The target is an NPCBM/NEW2 domain-containing protein from Actinomycetes, and the sequence shown may be a single domain of it.

Target sequence: MHAESYVDIYLGGRCTSFTAEIGVDDEVGPSGSVEFEVSADGVSRYVSPTLTGDDDAVPIAVDVAGAKVLRLKVAVGANGNAHDHADWAAATVHCGS

The binder is a 120-residue nanobody, numbered sequentially along its chain rather than by an antibody scheme.

Starting design: QVQLQESGGGLVQPGGSLRLSCTASESSVKIIVMGWYRQISGKERELVARIFTLVDHPDYSDSVKGRFTITRDNTKNTVYLQMNSLKRGDTAVYYCNAYVTEGDKIDKIWGQGTQVTVSS

Modelled complex:
């Protein structure tokens, strides 16, 4: 059984893209495994490969035009502590004025 | 097996312009982001500009905003860096960079670098 966590961000349809650098803290090493998912209004838009603490951070960009709610989800494998070490660095929504 | 081919570097006077191009040699992998880093002599490699393939939102370092423009030709796996109002401090080796995915694997790929020299 795998644990997961998420946060929802209200966009109100006013944004076009979401960018971030996703990664796992090096301190968990190769045995901590994490998958990142971005969904918009319940529709999956991006799923990462499984990342570990040995992987470099990965830049991502996701089209969220028209979305009311953005969900950032992290799922962990056998190591139940990796949630605390998953990172959405420089996470930014890009919105119009 | 993706290789990046840069071109467009050279010698230019302060205030001048250059346009760099970078083409990915193989299209069998999915490119996530392409861009340019530079290495000023004696410093670490630093981001200059990058553009993601799925959204039209380029990122620029503060030192080049307003002077450099990155664009992408979606049909050719090519990015261009238009460098205007060049300064002596822009002298560096400019490296094309890409993140690519092949199945479950994400790879970071570097070009060989192209020298840009801004000098009178």
């Amino acid at each position: 059984m795998h644990a997961e966590s998420y946060v929802d961000i209200y966009l109100g349809g006013r944004c076009t893209s979401f960018t971030a650098e996703i990664g796992v803290d090096d301190e968990v090493g190769p045995s901590g495994s994490v998958e990142f998912e971005v969904s918009a209004d319940g529709v999956s838009r991006y799923v990462s490969p499984t990342l570990t603490g040995d992987d470099d951070a990965v830049p991502i960009a996701v089209d969220v035009a028209g979305a009311k709610v953005l969900r950032l989800k992290v799922a962990v494998g056998a190591n139940g502590n990796a949630h605390d070490h998953a990172d959405w660095a420089a996470a930014t929504v890009h919105c119009g004025s | 097996q993706v290789q990046l081919q840069e071109s467009g570097g050279g010698l230019v006077q302060p205030g001048g312009s250059l346009r760099l191009s970078c083409t990915a040699s193989e299209s069998s992998v999915k490119i996530i982001v392409m861009g340019w880093y530079r290495q000023i002599s004696g410093k670490e490699r630093e981001l200059v500009a990058r553009i993601f393939t799925l959204v039209d939102h380029p990122d620029y370092s503060d030192s080049v905003k307003g002077r450099f423009t990155i664009t992408r030709d979606n049909t050719k796996n090519t990015v261009y860096l238009q460098m205007n109002s060049l300064k002596r401090g822009d002298t560096a080796v400019y490296y094309c960079n890409a993140y690519v995915t092949e199945g479950d694997k994400i790879d970071k790929i570097w070009g060989q670098g192209t020298q840009v020299t801004v000098s009178s």

The site on the target comprises Ser17, Thr19, Ala20, Glu21, Tyr46, Val58 through Asp63 and His94 in strands, along with Pro49, Leu51, Asp56 and Ala57 in loops. Every structure and every change in binding here is computed, not measured.

Each round makes substitutions in the incumbent, the best design so far, and is judged against it. The starting design cannot be placed reliably on the target, so its contacts are unknown.

Q: Round 1 makes Y99L in the binder's CDR3. Would the modelled complex be more or less stable?

A: Less stable. The leucine variant cannot be placed either, so contacts offer no explanation, though the loss of a broad aromatic ring may matter.

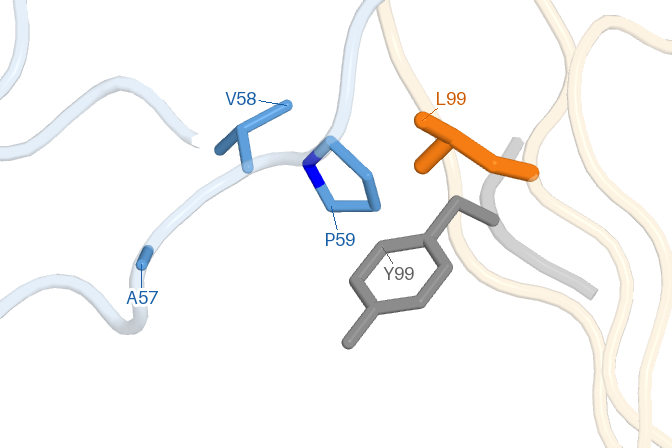
Y99L is shown near target Ala57, Val58 and Pro59, with the old side chain gray, the new one orange and target residues blue. Dashes in these pictures mark polar contacts in a single prediction; the text counts only contacts that most of the models share.

Q: Round 2 makes R50Q in CDR2. Hypothetically, would it make predicted binding worse or better?

A: Worse. Glutamine stays polar but gives up the positive charge, which could be useful against an acidic target. The orientation remains too uncertain to tell.

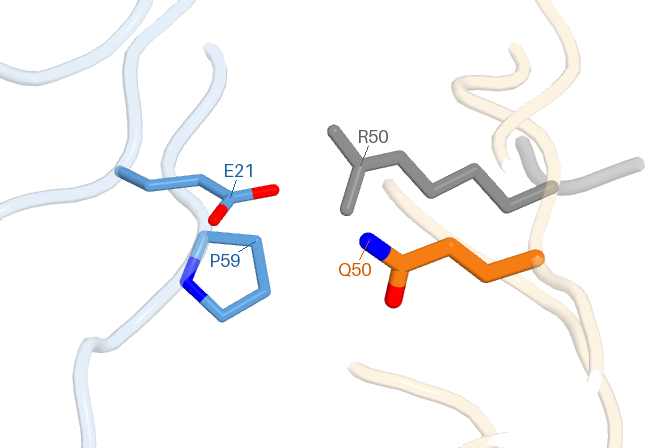
R50Q is shown near target Glu21 and Pro59.

Q: Round 3 makes I106T in CDR3. What does it do to the predicted interaction?

A: Nothing notable, and the starting design stays. Threonine is smaller and more polar, but with neither design reliably docked, the tie says little about this position.

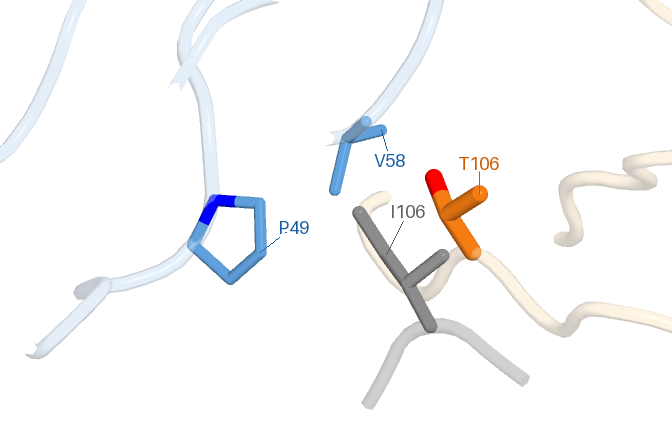
I106T is shown near target Pro49 and Val58.

Q: Round 4 makes Y99R in CDR3. Is predicted binding worse or better?

A: Worse, and the placement is still unresolved. Both a branched hydrocarbon and a flexible cation now trail tyrosine, which suggests a preference for a ring here.

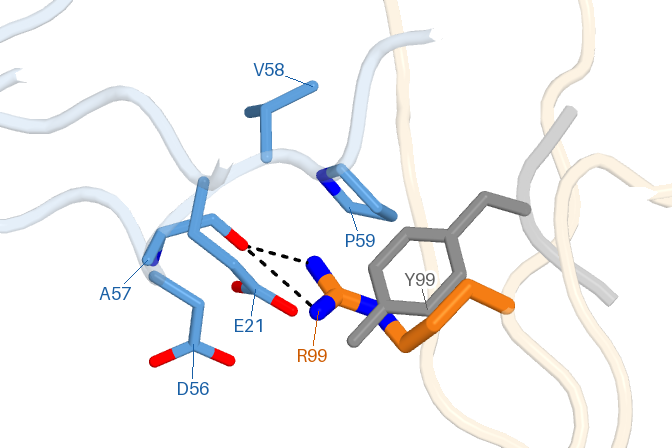
Y99R is shown near target Glu21 and Asp56 through Pro59.

Q: Round 5 combines V33T in CDR1 with Y99W in CDR3. Would the computed complex be more or less stable?

A: More stable, and both substitutions enter the new incumbent, which has a defined position on the target. The binder's Thr33 rests against target Pro59, while its Trp99 lies across target Asp56, Val58 and Pro59. A wide indole ring plausibly suits the nonpolar valine and proline surface, and threonine keeps valine's shape while adding a hydroxyl. Neither can be credited alone.

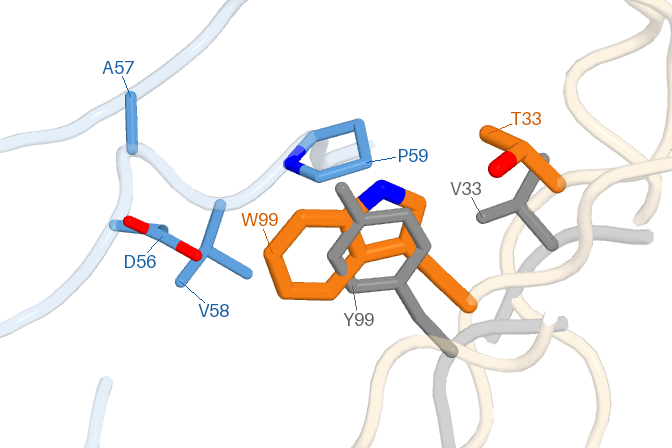
Y99W and V33T are shown with target Asp56 through Pro59.

Q: Round 6 pairs F52Y in CDR2 with D104L in CDR3. The binder's Phe52 sits against target Thr19, Pro59, Ile60 and Ala61, and its Asp104 grazes target Pro49. Would the pair make predicted binding worse or better?

A: Worse, and the docking becomes uncertain. An added hydroxyl may fit poorly where the phenyl ring is closely surrounded, but the leucine could also be responsible.

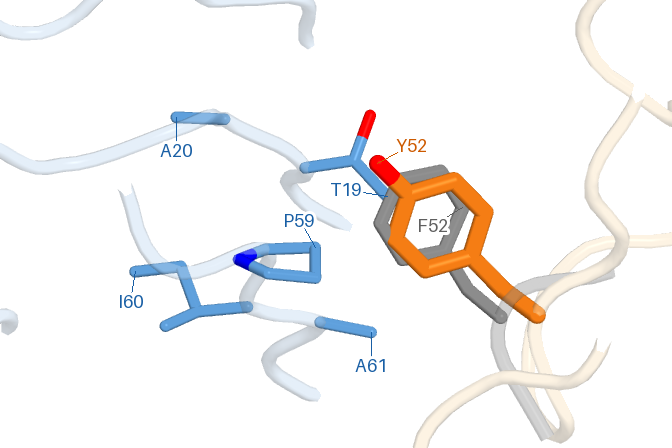
F52Y is shown with target Thr19, Ala20 and Pro59 through Ala61.

Q: Round 7 makes L54Y in CDR2 and K108R in CDR3. The binder's Leu54 leans on target Ala61, and its Lys108 forms a salt bridge with target Asp56. What happens to the modelled interaction?

A: It loosens, leaving no dependable placement. Arginine retains the charge but alters its geometry, and tyrosine adds bulk beside the alanine. Either might disturb the fit.

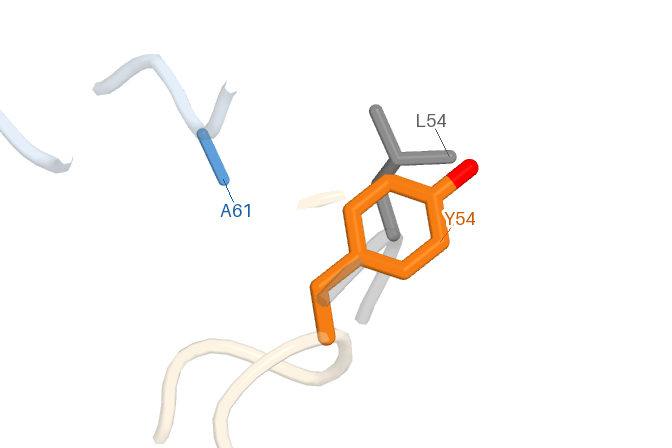
L54Y is shown with target Ala61.

Q: Round 8 makes F52T and V55L, both in CDR2. The binder's Phe52 covers target Thr19 and Pro59 through Ala61, and its Val55 meets target Ser17 and Ala61. Is predicted binding worse or better?

A: Far worse, with no clear binding mode. Threonine probably leaves much of the ring's space empty, while leucine may be too long for valine's spot. Their effects cannot be separated.

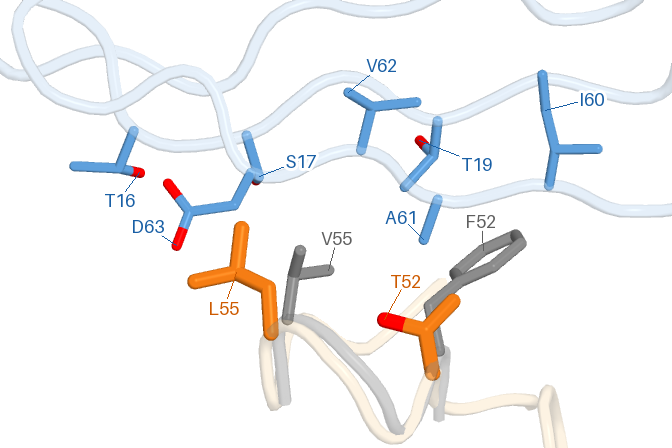
F52T and V55L, laid onto the earlier design's pose, are shown with target Thr16, Ser17, Thr19 and Ile60 through Asp63.

Q: Round 9 combines V55M in CDR2 with W99I in CDR3. The binder's Val55 touches target Ser17 and Ala61, and its Trp99 spans target Asp56, Val58 and Pro59. Would the modelled complex be more or less stable?

A: Much less stable, and its arrangement is unclear. Losing the ring at binder position 99 would fit the earlier pattern, although the longer methionine may contribute too.

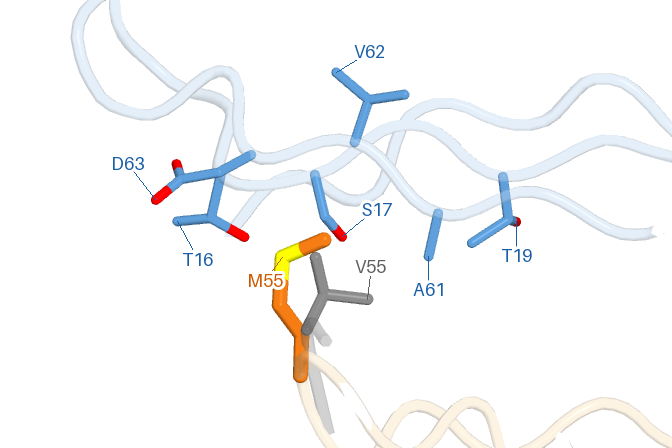
V55M is shown with target Thr16, Ser17, Thr19 and Ala61 through Asp63.

Q: Round 10 makes L54E in CDR2 and I106F in CDR3. The binder's Leu54 contacts target Ala61, and its Ile106 contacts target Pro49 and Val58. Would these make predicted binding worse or better?

A: Better, and both are carried forward. The binder's Glu54 only brushes target Ala61, its Phe106 keeps isoleucine's partners, and its Ile32 now reaches target Pro59. Phenylalanine may fill the hydrophobic patch more fully, and glutamate may be comfortable at an exposed edge, but this round does not apportion the gain.

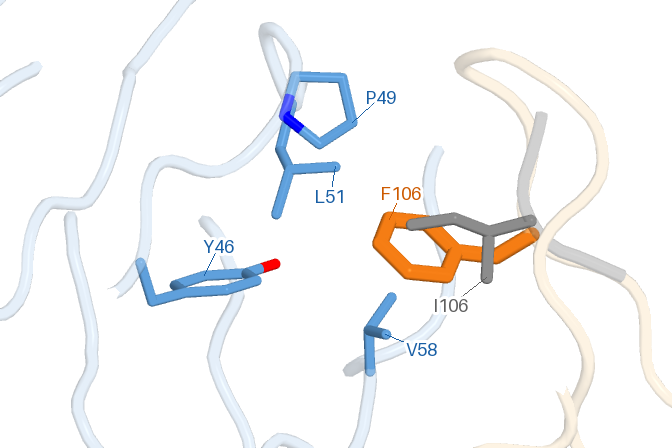
I106F is shown with target Tyr46, Pro49, Leu51 and Val58.

Q: Round 11 makes R50P and F52R in CDR2. The binder's Arg50 is salt-bridged to target Glu21, and its Phe52 lies on target Thr19 and Pro59 through Ala61. What do they do to the predicted interaction?

A: They loosen it greatly, and the binder cannot be positioned with confidence. Proline cannot form the salt bridge and may distort the backbone, while arginine brings charge to a largely nonpolar surface. Either could be enough.

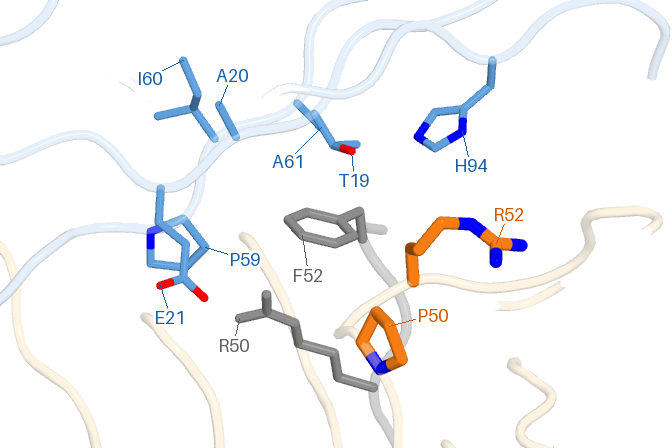
F52R and R50P, laid onto the earlier design's pose, are shown with target Thr19 through Glu21, Pro59 through Ala61 and His94.

Q: Round 12 makes F52M and V55L in CDR2, where the binder's Phe52 covers target Thr19 and Pro59 through Ala61 and its Val55 adjoins target Ser17 and Ala61. Is computed binding worse or better?

A: Far worse, without a trustworthy orientation. Methionine is hydrophobic but lacks a rigid, flat face, so shape may matter. Because V55L also appears in round 8, it could account for both losses.

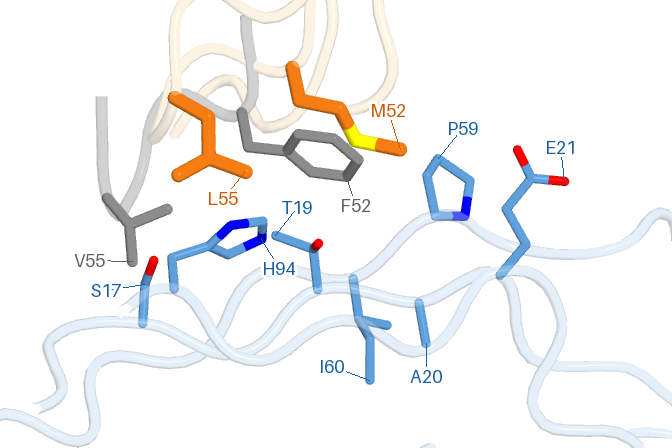
F52M and V55L are shown with target Ser17, Thr19 through Glu21, Pro59, Ile60 and His94.

Q: Round 13 makes W99P in CDR3, where the incumbent's Trp99 presses on target Val58 and Pro59. Would the predicted complex be more or less stable?

A: Much less stable, and the docking is no longer reliable. This substitution stands alone, so binder position 99 clearly matters. Proline removes the aromatic surface and probably also strains the backbone entering the loop.

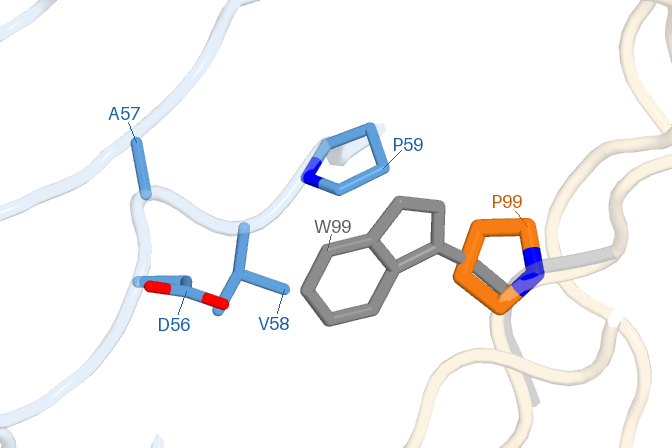
W99P, laid onto the earlier design's pose, is shown with target Asp56 through Pro59.

Q: Round 14 makes F106L in CDR3, where the binder's Phe106 rests on target Pro49 and Val58. Hypothetically, would predicted binding be worse or better?

A: Worse. Leucine touches the same target residues, and the binder's Arg50 gains packing against target Glu21, but its Ile32 loses target Pro59. The larger ring probably fills this patch better, which supports a role for I106F in round 10.

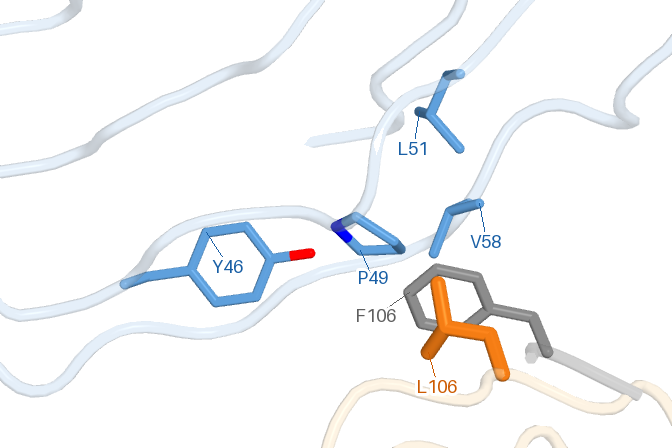
F106L is shown with target Tyr46, Pro49, Leu51 and Val58.

Q: Round 15 pairs F52H in CDR2 with F106W in CDR3. The binder's Phe52 contacts target Thr19 and Pro59 through Ala61, and its Phe106 contacts target Pro49 and Val58. What happens to the computed interaction?

A: It loosens sharply, and no placement is convincing. Both side chains remain aromatic, so that alone is insufficient. Histidine may be too polar, tryptophan too large, or both.

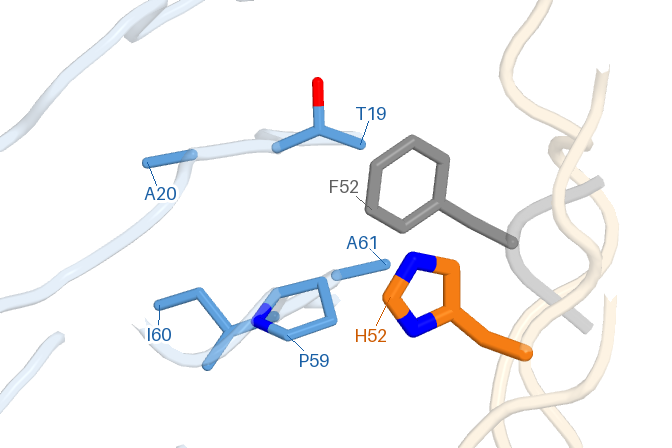
F52H is shown with target Thr19, Ala20 and Pro59 through Ala61.

Q: Round 16 makes W99Y and D104N in CDR3. The binder's Trp99 lies against target Val58 and Pro59, and its Asp104 against target Pro49. Is predicted binding worse or better?

A: Worse. The binder's Tyr99 hydrogen-bonds to the backbone of target Ala57 and still touches target Pro59, but not target Val58. Its Asn104 stays on target Pro49, while its Phe52 slips off target Pro59. The hydrogen bond seemingly fails to repay the lost packing, though removing the aspartate's charge could also count.

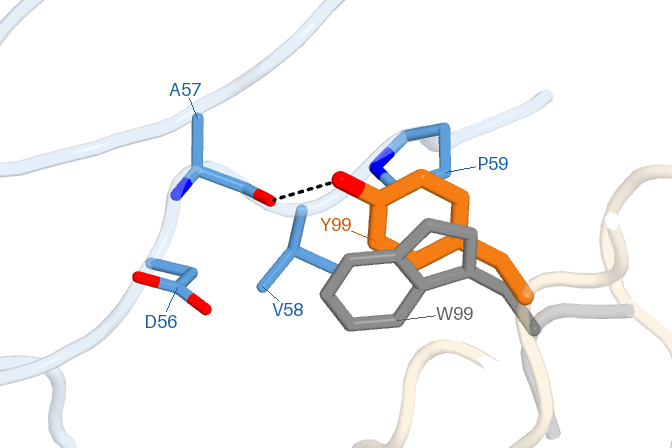
W99Y is shown with target Asp56 through Pro59.

Q: Round 17 combines R50W in CDR2 with D104F in CDR3. The binder's Arg50 pairs with target Glu21, and its Asp104 touches target Pro49. Would the modelled complex be more or less stable?

A: Much less stable, with its geometry in doubt. Both substitutions trade charge for aromatic bulk. Losing the salt bridge is a likely cost, consistent with R50Q and R50P, but phenylalanine may share the blame.

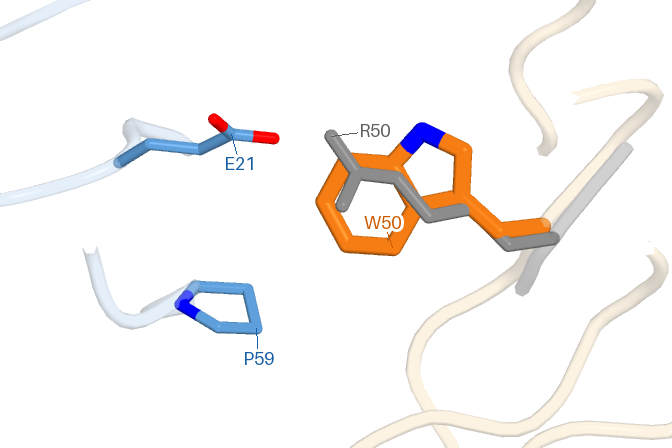
R50W, laid onto the earlier design's pose, is shown with target Glu21 and Pro59.

Q: Round 18 makes I32L in CDR1, where the binder's Ile32 sits against target Pro59. Would it make predicted binding worse or better?

A: Better, and it is kept. Leucine itself only skims target Val58 and Pro59, but the binder's Trp99 gains contact with target Ala57 and its Phe106 with target Leu51. The benefit appears indirect: moving the side chain's branch point may let these aromatic residues settle more closely.

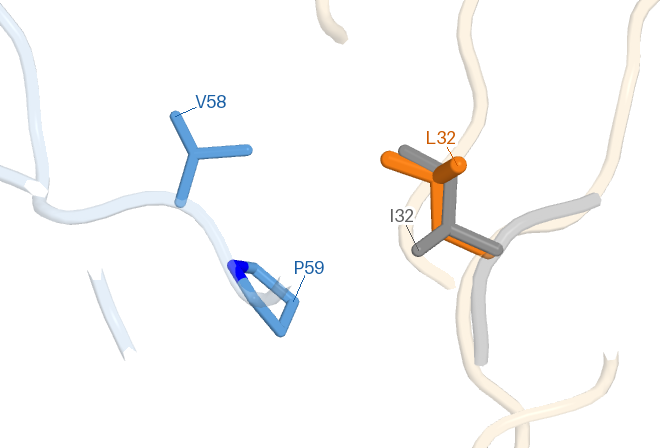
I32L is shown with target Val58 and Pro59.

The round 18 design is the best overall, carrying I32L, V33T, L54E, Y99W and I106F. It is predicted to bind far better than the starting design, although confidence in its interface is only moderate.

Final design: QVQLQESGGGLVQPGGSLRLSCTASESSVKILTMGWYRQISGKERELVARIFTEVDHPDYSDSVKGRFTITRDNTKNTVYLQMNSLKRGDTAVYYCNAWVTEGDKFDKIWGQGTQVTVSS

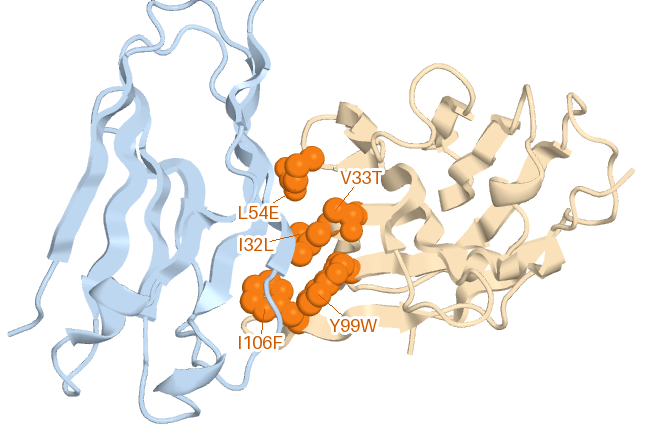
The whole final complex is shown with the target pale blue, the binder pale orange and the side chains that differ from the start as orange spheres.

The predictions favor aromatic packing around the target's Val58 and Pro59. On the binder, that means Trp99 over target Asp56 through Pro59, Phe106 against target Pro49, Leu51 and Val58, and Phe52 on target Thr19 and Pro59 through Ala61. The evidence is most direct for positions 99 and 106, since Phe52 is only ever replaced alongside another substitution. Nearby, the binder's Thr33 meets target Pro59, and leucine is preferred to isoleucine at binder position 32.

Around this core, the models favor keeping the binder's positive Arg50 and Lys108 opposite target Glu21 and Asp56, and its compact Val55 against target Ser17 and Ala61 through Asp63. The binder's Asp104 touches target Pro49, and its His57, never varied, hydrogen-bonds to and packs against target His94.

The predictions argue against nonaromatic residues at binder position 99, leucine in place of Phe106, and removing the charge of Arg50. Less certainly, because the substitutions come in pairs, they discourage replacing the binder's Phe52, lengthening its Val55, or putting a large hydrophobic side chain at its position 104.